Designing a nanobody against a spider mite chitinase

A phenylalanine on a short helix is the landmark of this site on the chitinase of Tetranychus urticae. Around it lie methionines, a tryptophan and several charged side chains. The binder is a nanobody, and both chains are numbered sequentially, with no antibody scheme.

Target: MNRKIGYDFNTFLNFLNHHAIIRHLDQIHVMAFHLRTNWTGFADIHSPLYPRSFDTFDEMTLNVRDGLKMWVDAGAPKNKLIVGVPFFGKSFTLKNPKKNTQKSPITQPGLGVAGNYSHEPGFLTYYEVYKLINFLSVHSGKWTRKWDAQGKAPYAFHKDQWVGYEDDESLAAKMEFIKNEGYGGAMIWSIG

Starting nanobody: QVQLQESGGGLVQAGGSLRLSCAASGRTYFIVLMGWFRQAPGKEREFVAAITRDGRDIKYVDSVKGRFTISRDNSKNTVYLEMNSLKPEDTAVYYCGALVSTPGGSPSFKRERYWGQGTQVTVSS

Structure prediction before any mutation:
Amino acid sequence: MNRKIGYDFNTFLNFLNHHAIIRHLDQIHVMAFHLRTNWTGFADIHSPLYPRSFDTFDEMTLNVRDGLKMWVDAGAPKNKLIVGVPFFGKSFTLKNPKKNTQKSPITQPGLGVAGNYSHEPGFLTYYEVYKLINFLSVHSGKWTRKWDAQGKAPYAFHKDQWVGYEDDESLAAKMEFIKNEGYGGAMIWSIG
Amino acid sequence: QVQLQESGGGLVQAGGSLRLSCAASGRTYFIVLMGWFRQAPGKEREFVAAITRDGRDIKYVDSVKGRFTISRDNSKNTVYLEMNSLKPEDTAVYYCGALVSTPGGSPSFKRERYWGQGTQVTVSS
């Protein structure tokens, strides 16, 4: 399944050329998340920092590093690029609870059970994820956390529920990346 | 606006070698990666190898690791697939693929795939 994830470059280029707009912008906010969805048919984190060895041809550049690189290659100065960081998780319902690693099959439509605050299937706020991962609930039980060492992001699962999210470790990795690459900063996005 | 032209296929004995080439033309600035796929009769097209525009990331399917090498000529928008230690199961039509990604609308990028016509590789036992 192909997903369109970017601007029409001809429209973008024409806009830049006609108005020299990049020179006049204070900041460009790059929302480098929602890079995986239930349409893939598999569970995965949605804002990996770097490519992973299991990424497919279509997925090799769907990560924060390469998303920002697209803007740099299009002529944006790094100091004007603000990296959007998702303060929410994307959740899925696994086809088989025993197959719960990244790229495990999900049901159809495969969205996770809606959270009590967000009420949206497949979406959990940062608070909802923090609560599930760090505390037992009367209805949920204990979640198992895993770390994607290549993508620098966590995921967690319990029974047939699976969520890719952000925590202190992944945020620290993204902040270090922003600093080392010379990007203009980060912006927190709490609703997707 | 991207055209891909493969060359270098043919018939070779098991254990032999071939080098495939894929030249991209047209609006090649927008290509973010190029790669090779293959399709054997009665099977779906499968990924073989890919390389990013800047050469920083290279990926192979497990069955060809150590035998195939993908590379690119930075000046000519051309990628190569050096295939060594060929096996009969490598027999397929090999397609060059390119992924074009441009900035569009909100922070997402528009992505389009382009394919060549394919080149036959036949490995006899």

Every structure and binding effect here is inferred by computation, not observed. At the start, which is the first running best, binder L33, F37, F47 and A50 surround that phenylalanine, target F57. Binder K59 and R111 hydrogen-bond to the target's backbone. All substitutions are in the binder, and each variant is built on the running best.

Problem: In which direction does G104I/K110T push predicted binding?

Solution: Sharply upward, and this becomes the running best. In CDR3, glycine 104 only grazed target G6. With the binder repositioned, isoleucine lies against target L35, L62 and G67 and makes a backbone hydrogen bond to W71. Position 110 has no steady contact either way. Added hydrophobic burial is a plausible cause, though neither substitution is tested alone.

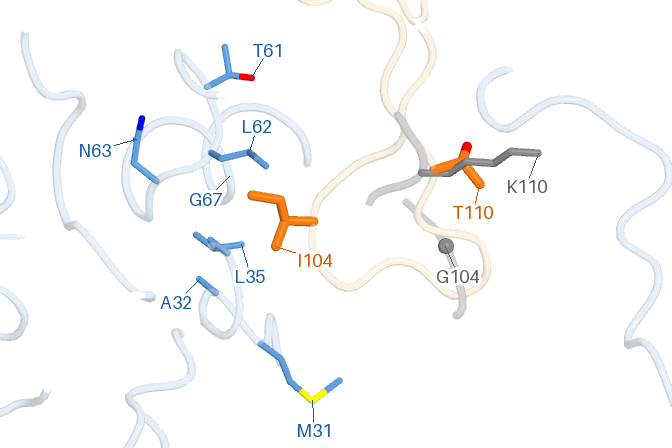
G104I/K110T near target L35, L62 and G67, with the old binder overlaid on the new pose, old side chains gray, new ones orange and target residues blue. In every panel, a dashed line is a polar contact in that particular model; the description keeps to bonds found in a majority of the models.

Problem: How would binding shift if the binder took on K59V/R111H?

Solution: It would likely weaken greatly. Valine in CDR2 still touches target M60 but loses lysine's hydrogen bonds to the S53 and D55 backbone. Histidine in CDR3 keeps arginine's contacts with target D58 and L62 but drops the hydrogen bond to T61. Both shorter side chains give up polar links, which may explain the loss.

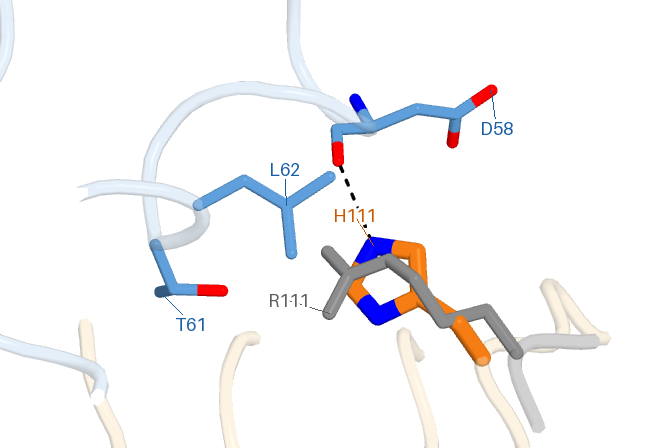
R111H with target D58, T61 and L62.

Problem: Does V32G/D57R/F109S bring about stronger binding than the running best?

Solution: No, predicted binding weakens. Binder position 32 loses target M70, and 109 loses its light touch on L62. Arginine 57 gains a salt bridge with target D66 and contacts with P51 and M60, but faces the like charge of R65, aspartate's former partner. Binder R56 also loses its bridge to D66.

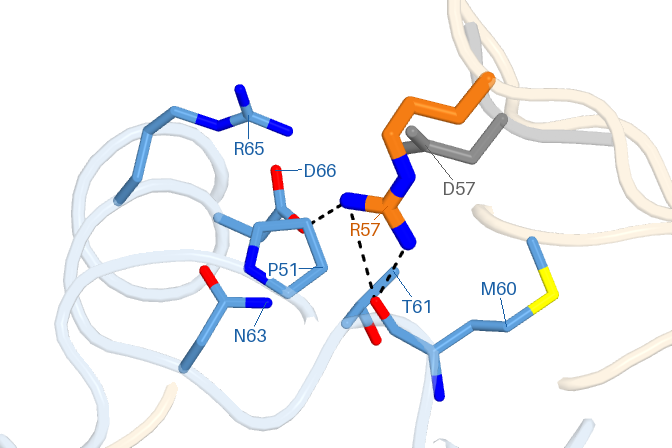
D57R with target P51, M60, R65 and D66.

Problem: Which way does R56D/P103M move predicted binding?

Solution: Hardly anywhere, so the running best stands. Aspartate in CDR2 only brushes target K69, shedding both arginine's salt bridge with D66 and its unfavorable closeness to R65. Methionine in CDR3 keeps proline's contacts with target M70 and W71 and adds F12. The effects may be small or may cancel.

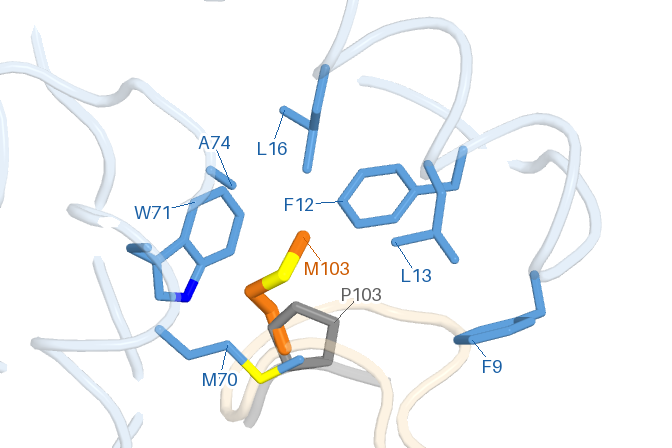
P103M with target F12, M70 and W71.

Problem: What would happen to binding with R111W/R113K?

Solution: It would probably fall steeply, and no reliable complex emerges. Binder R111 had hydrogen-bonded to target T61 and the D58 backbone, while R113 formed a salt bridge with D58. Lysine keeps the charge, but rigid tryptophan seems poorly suited to reproduce arginine's bonds.

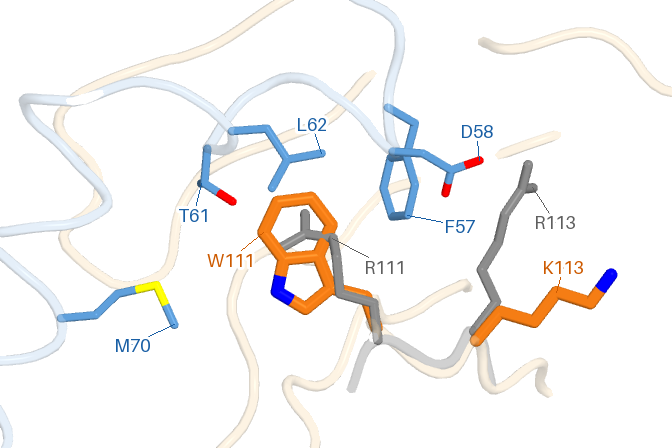
R111W/R113K near target D58, T61 and L62, with the variant overlaid on the earlier pose.

Problem: Does M34F/L99Y/P107G improve on the running best?

Solution: Yes, stronger binding is predicted, and all three carry forward. In CDR3, tyrosine 99 keeps leucine's contacts with target F57 and D58 and adds a hydrogen bond to D58. Glycine 107 bonds backbone to backbone with target M31, where proline had no steady contact. Position 34 skims F57 as before. As the binder resettles, its F109 gains target L35 and M70, while I104 leaves L35, L62 and G67.

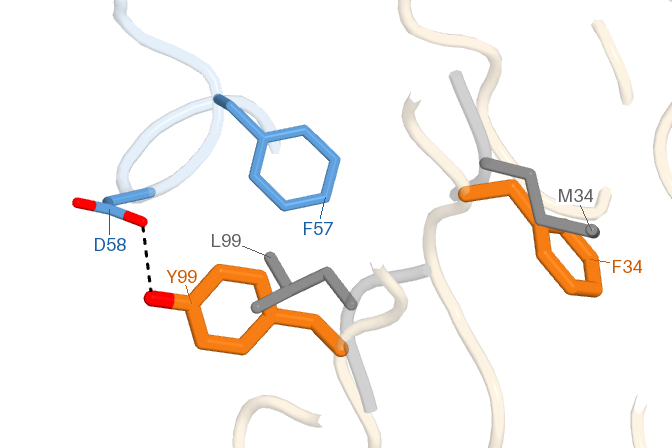
L99Y and M34F with target F57 and D58.

Problem: In which direction does L33D/T102S push predicted binding?

Solution: Far downward, with no dependable placement of the binder. L33 in CDR1 had rested against target F57 and M60, and T102 in CDR3 against F15. Burying a carboxylate between hydrophobic side chains is costly, making aspartate the likelier culprit.

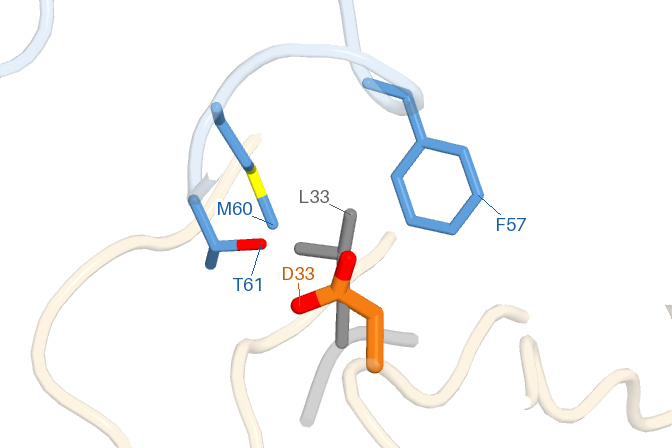
L33D with target F57, M60 and T61.

Problem: How would binding respond to L33W/S108W?

Solution: It would likely weaken greatly, and the complex is again uncertain. Binder L33 had fitted against target F57 and M60, while S108 grazed M31 and W71. Tryptophan is hydrophobic, but may be too bulky at either position.

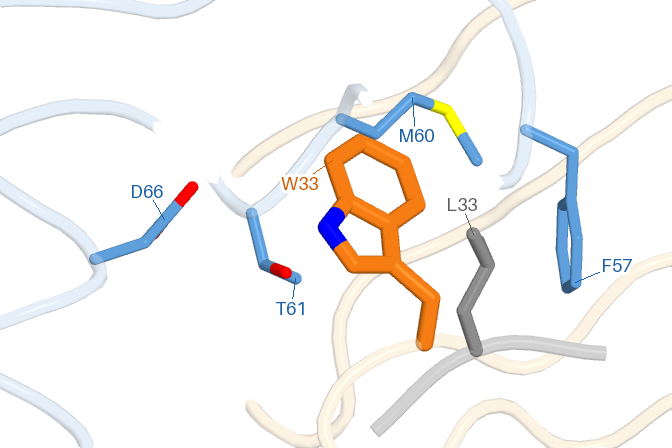
L33W with target F57, M60, T61 and D66.

Problem: Does T52L/P103F yield stronger binding than the running best?

Solution: No, predicted binding is much weaker. Leucine in CDR2 presses on target M60 and T61, which threonine only skimmed. Phenylalanine 103 keeps target W71 but trades M70 for F9 and F12. The binder moves, and its Y29 loses a hydrogen bond to the target D73 backbone. The extra bulk may displace a better fit.

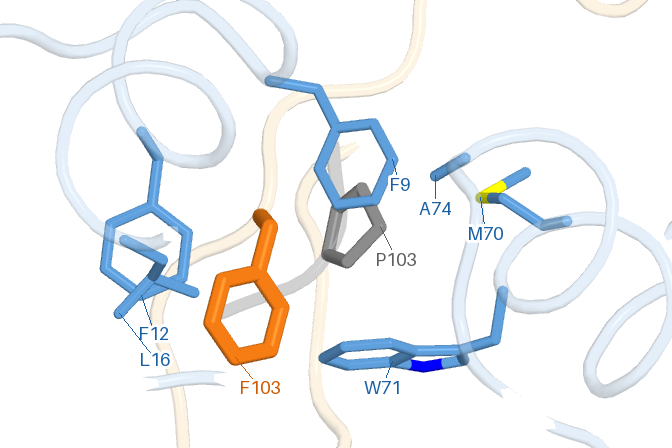
P103F with target F9, F12, M70 and W71.

Problem: Where does F30G/G105R take predicted binding?

Solution: Upward, giving a new running best. Glycine in CDR1 gives up phenylalanine's contacts with target F12 and F15. Position 105 in CDR3 had grazed target H18, and as arginine has no steady partner. The contacts do not explain this gain.

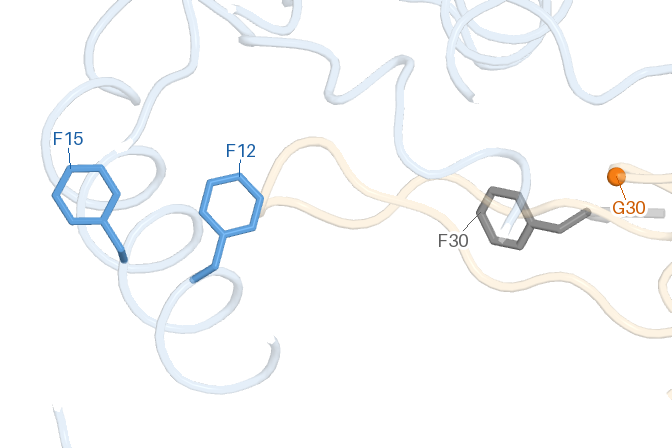
F30G with target F12 and F15.

Problem: How would binding shift with Y99R/S101N?

Solution: It would probably weaken sharply. Arginine 99 still meets target F57 and replaces the hydrogen bond to D58 with a salt bridge, while asparagine 101 sits closer against M70. Yet the binder moves, its R111 loses the target D58 backbone, and its R56 loses D66. A third arginine around D58 may disrupt the existing arrangement.

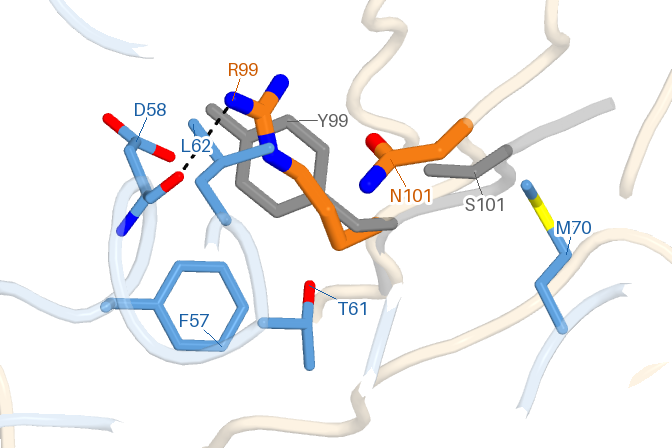
Y99R/S101N near target F57, D58 and M70, with the old binder overlaid on the new pose.

Problem: Does A98P/R111S strengthen binding beyond the running best?

Solution: No, predicted binding drops heavily, leaving no trustworthy pose. Serine is probably too short for binder R111's contacts with target D58, T61 and L62. Binder A98 only brushed target F57, but proline could distort the base of CDR3.

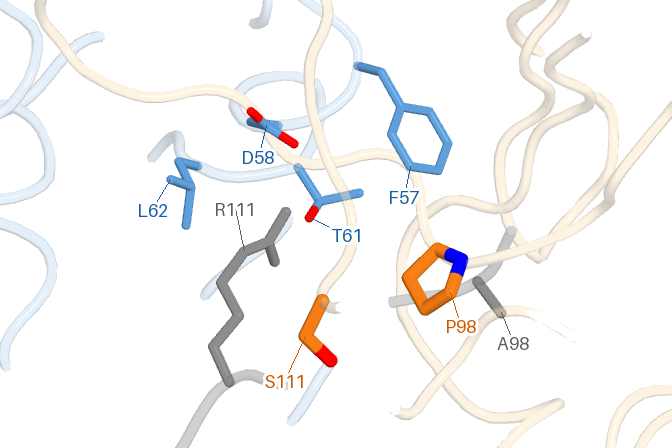
R111S and A98P near target F57, D58, T61 and L62, with the variant overlaid on the earlier pose.

Problem: In which direction does K59F/P103K push predicted binding?

Solution: Steeply downward, and the binder cannot be placed with confidence. Phenylalanine cannot donate lysine's hydrogen bonds to the target S53 and D55 backbone. Lysine 103 brings a charge where proline met hydrophobic target M70 and W71. Either mismatch could be responsible.

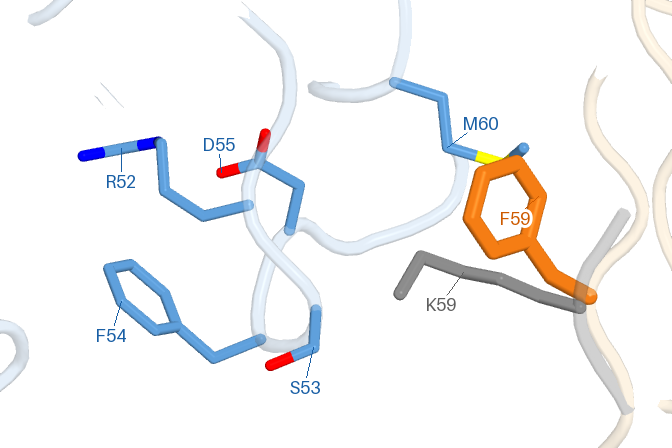
K59F near target S53, D55 and M60, with the variant overlaid on the earlier pose.

Problem: What would P103Y/S106G/F109L do to binding?

Solution: It would likely weaken it greatly. In CDR3, tyrosine 103 gains a backbone hydrogen bond with target F9 but loses W71. Leucine 109 keeps target L35 and L62 but loses M70, and position 106 stays peripheral. The binder shifts and its G107 lets go of target M31, suggesting a poorer loop fit.

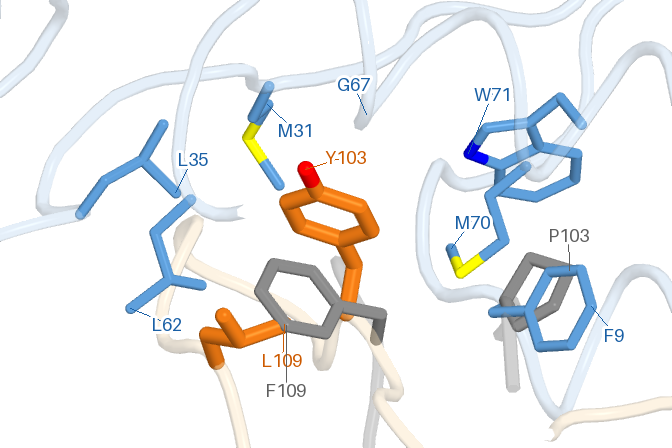
P103Y and F109L near target F9, L35, M70 and W71, with the old binder overlaid on the new pose.

Problem: Does G35R/R56H produce stronger binding than the running best?

Solution: No, much weaker binding is predicted, without a credible complex. Binder R56 had touched target R65 and K69 and bridged to D66, but an earlier variant lost that bridge at no net cost. Suspicion therefore leans toward arginine 35, a large charged residue where glycine lay just beside target F57.

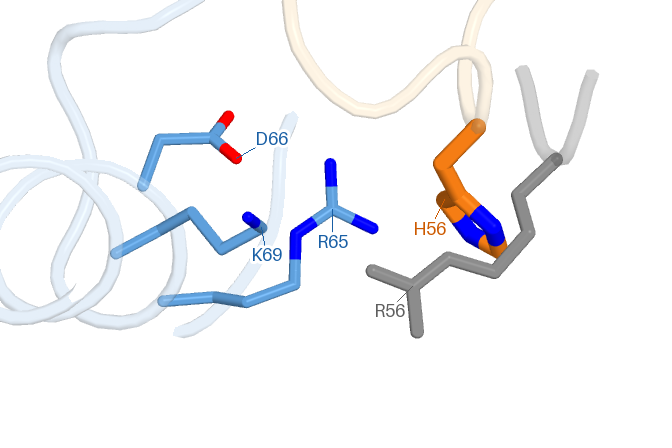
R56H with target R65, D66 and K69.

Problem: Which way does A98T/P103F send predicted binding?

Solution: Far downward. Locally little changes: binder position 98 still skims target F57, and 103 still meets M70 and W71. However, the binder shifts, its F109 loses target L35, and its R56 loses D66. Added bulk may unseat CDR3, though the contacts give no clear cause.

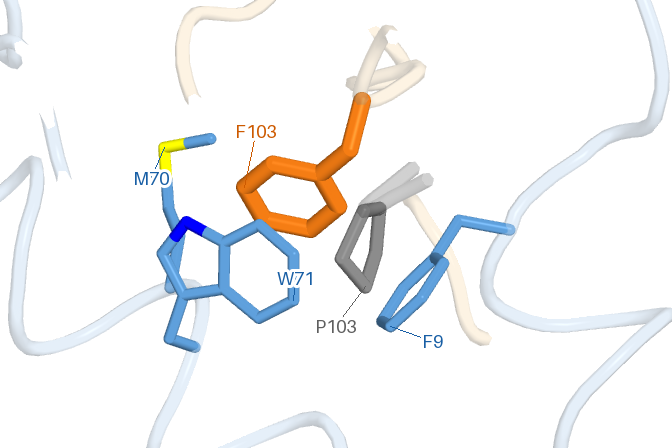
P103F near target F9, M70 and W71, with the old binder overlaid on the new pose.

The best design overall carries F30G/M34F/L99Y/P103's neighbor G104I/G105R/P107G/K110T. Its modelled interface is confident, and it is predicted to bind far better than the start.

Final nanobody: QVQLQESGGGLVQAGGSLRLSCAASGRTYGIVLFGWFRQAPGKEREFVAAITRDGRDIKYVDSVKGRFTISRDNSKNTVYLEMNSLKPEDTAVYYCGAYVSTPIRSGSFTRERYWGQGTQVTVSS

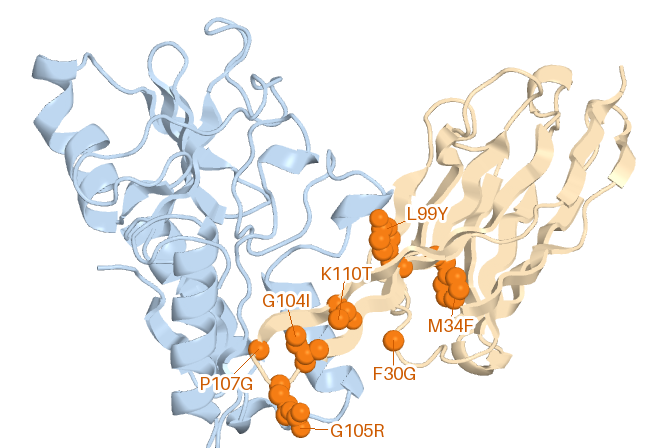
The final complex, with the target pale blue, the binder pale orange and side chains that differ from the start as orange spheres.

The predictions favor a close hydrophobic fit around target F57 and M60, supplied by binder L33, F37, F47 and A50. Beside it they favor hydrogen-bond donors: binder K59 for the target S53 and D55 backbone, R111 for D58 and T61, and Y99 for D58, with R113 adding a salt bridge. Farther along CDR3, they favor compact P103 against target M70 and W71, although flexible methionine appears tolerated. Binder G107 offers its backbone to target M31, and aromatic F109 covers L35, L62 and M70. I104 arrives with the largest gain but has no steady contact in the final model.

The predictions disfavor charge or great bulk at binder 33, arginine at 35 or 99, aromatic rings or lysine at 103, and replacing K59 or R111. Because substitutions always come in groups, these preferences for individual positions remain inferences.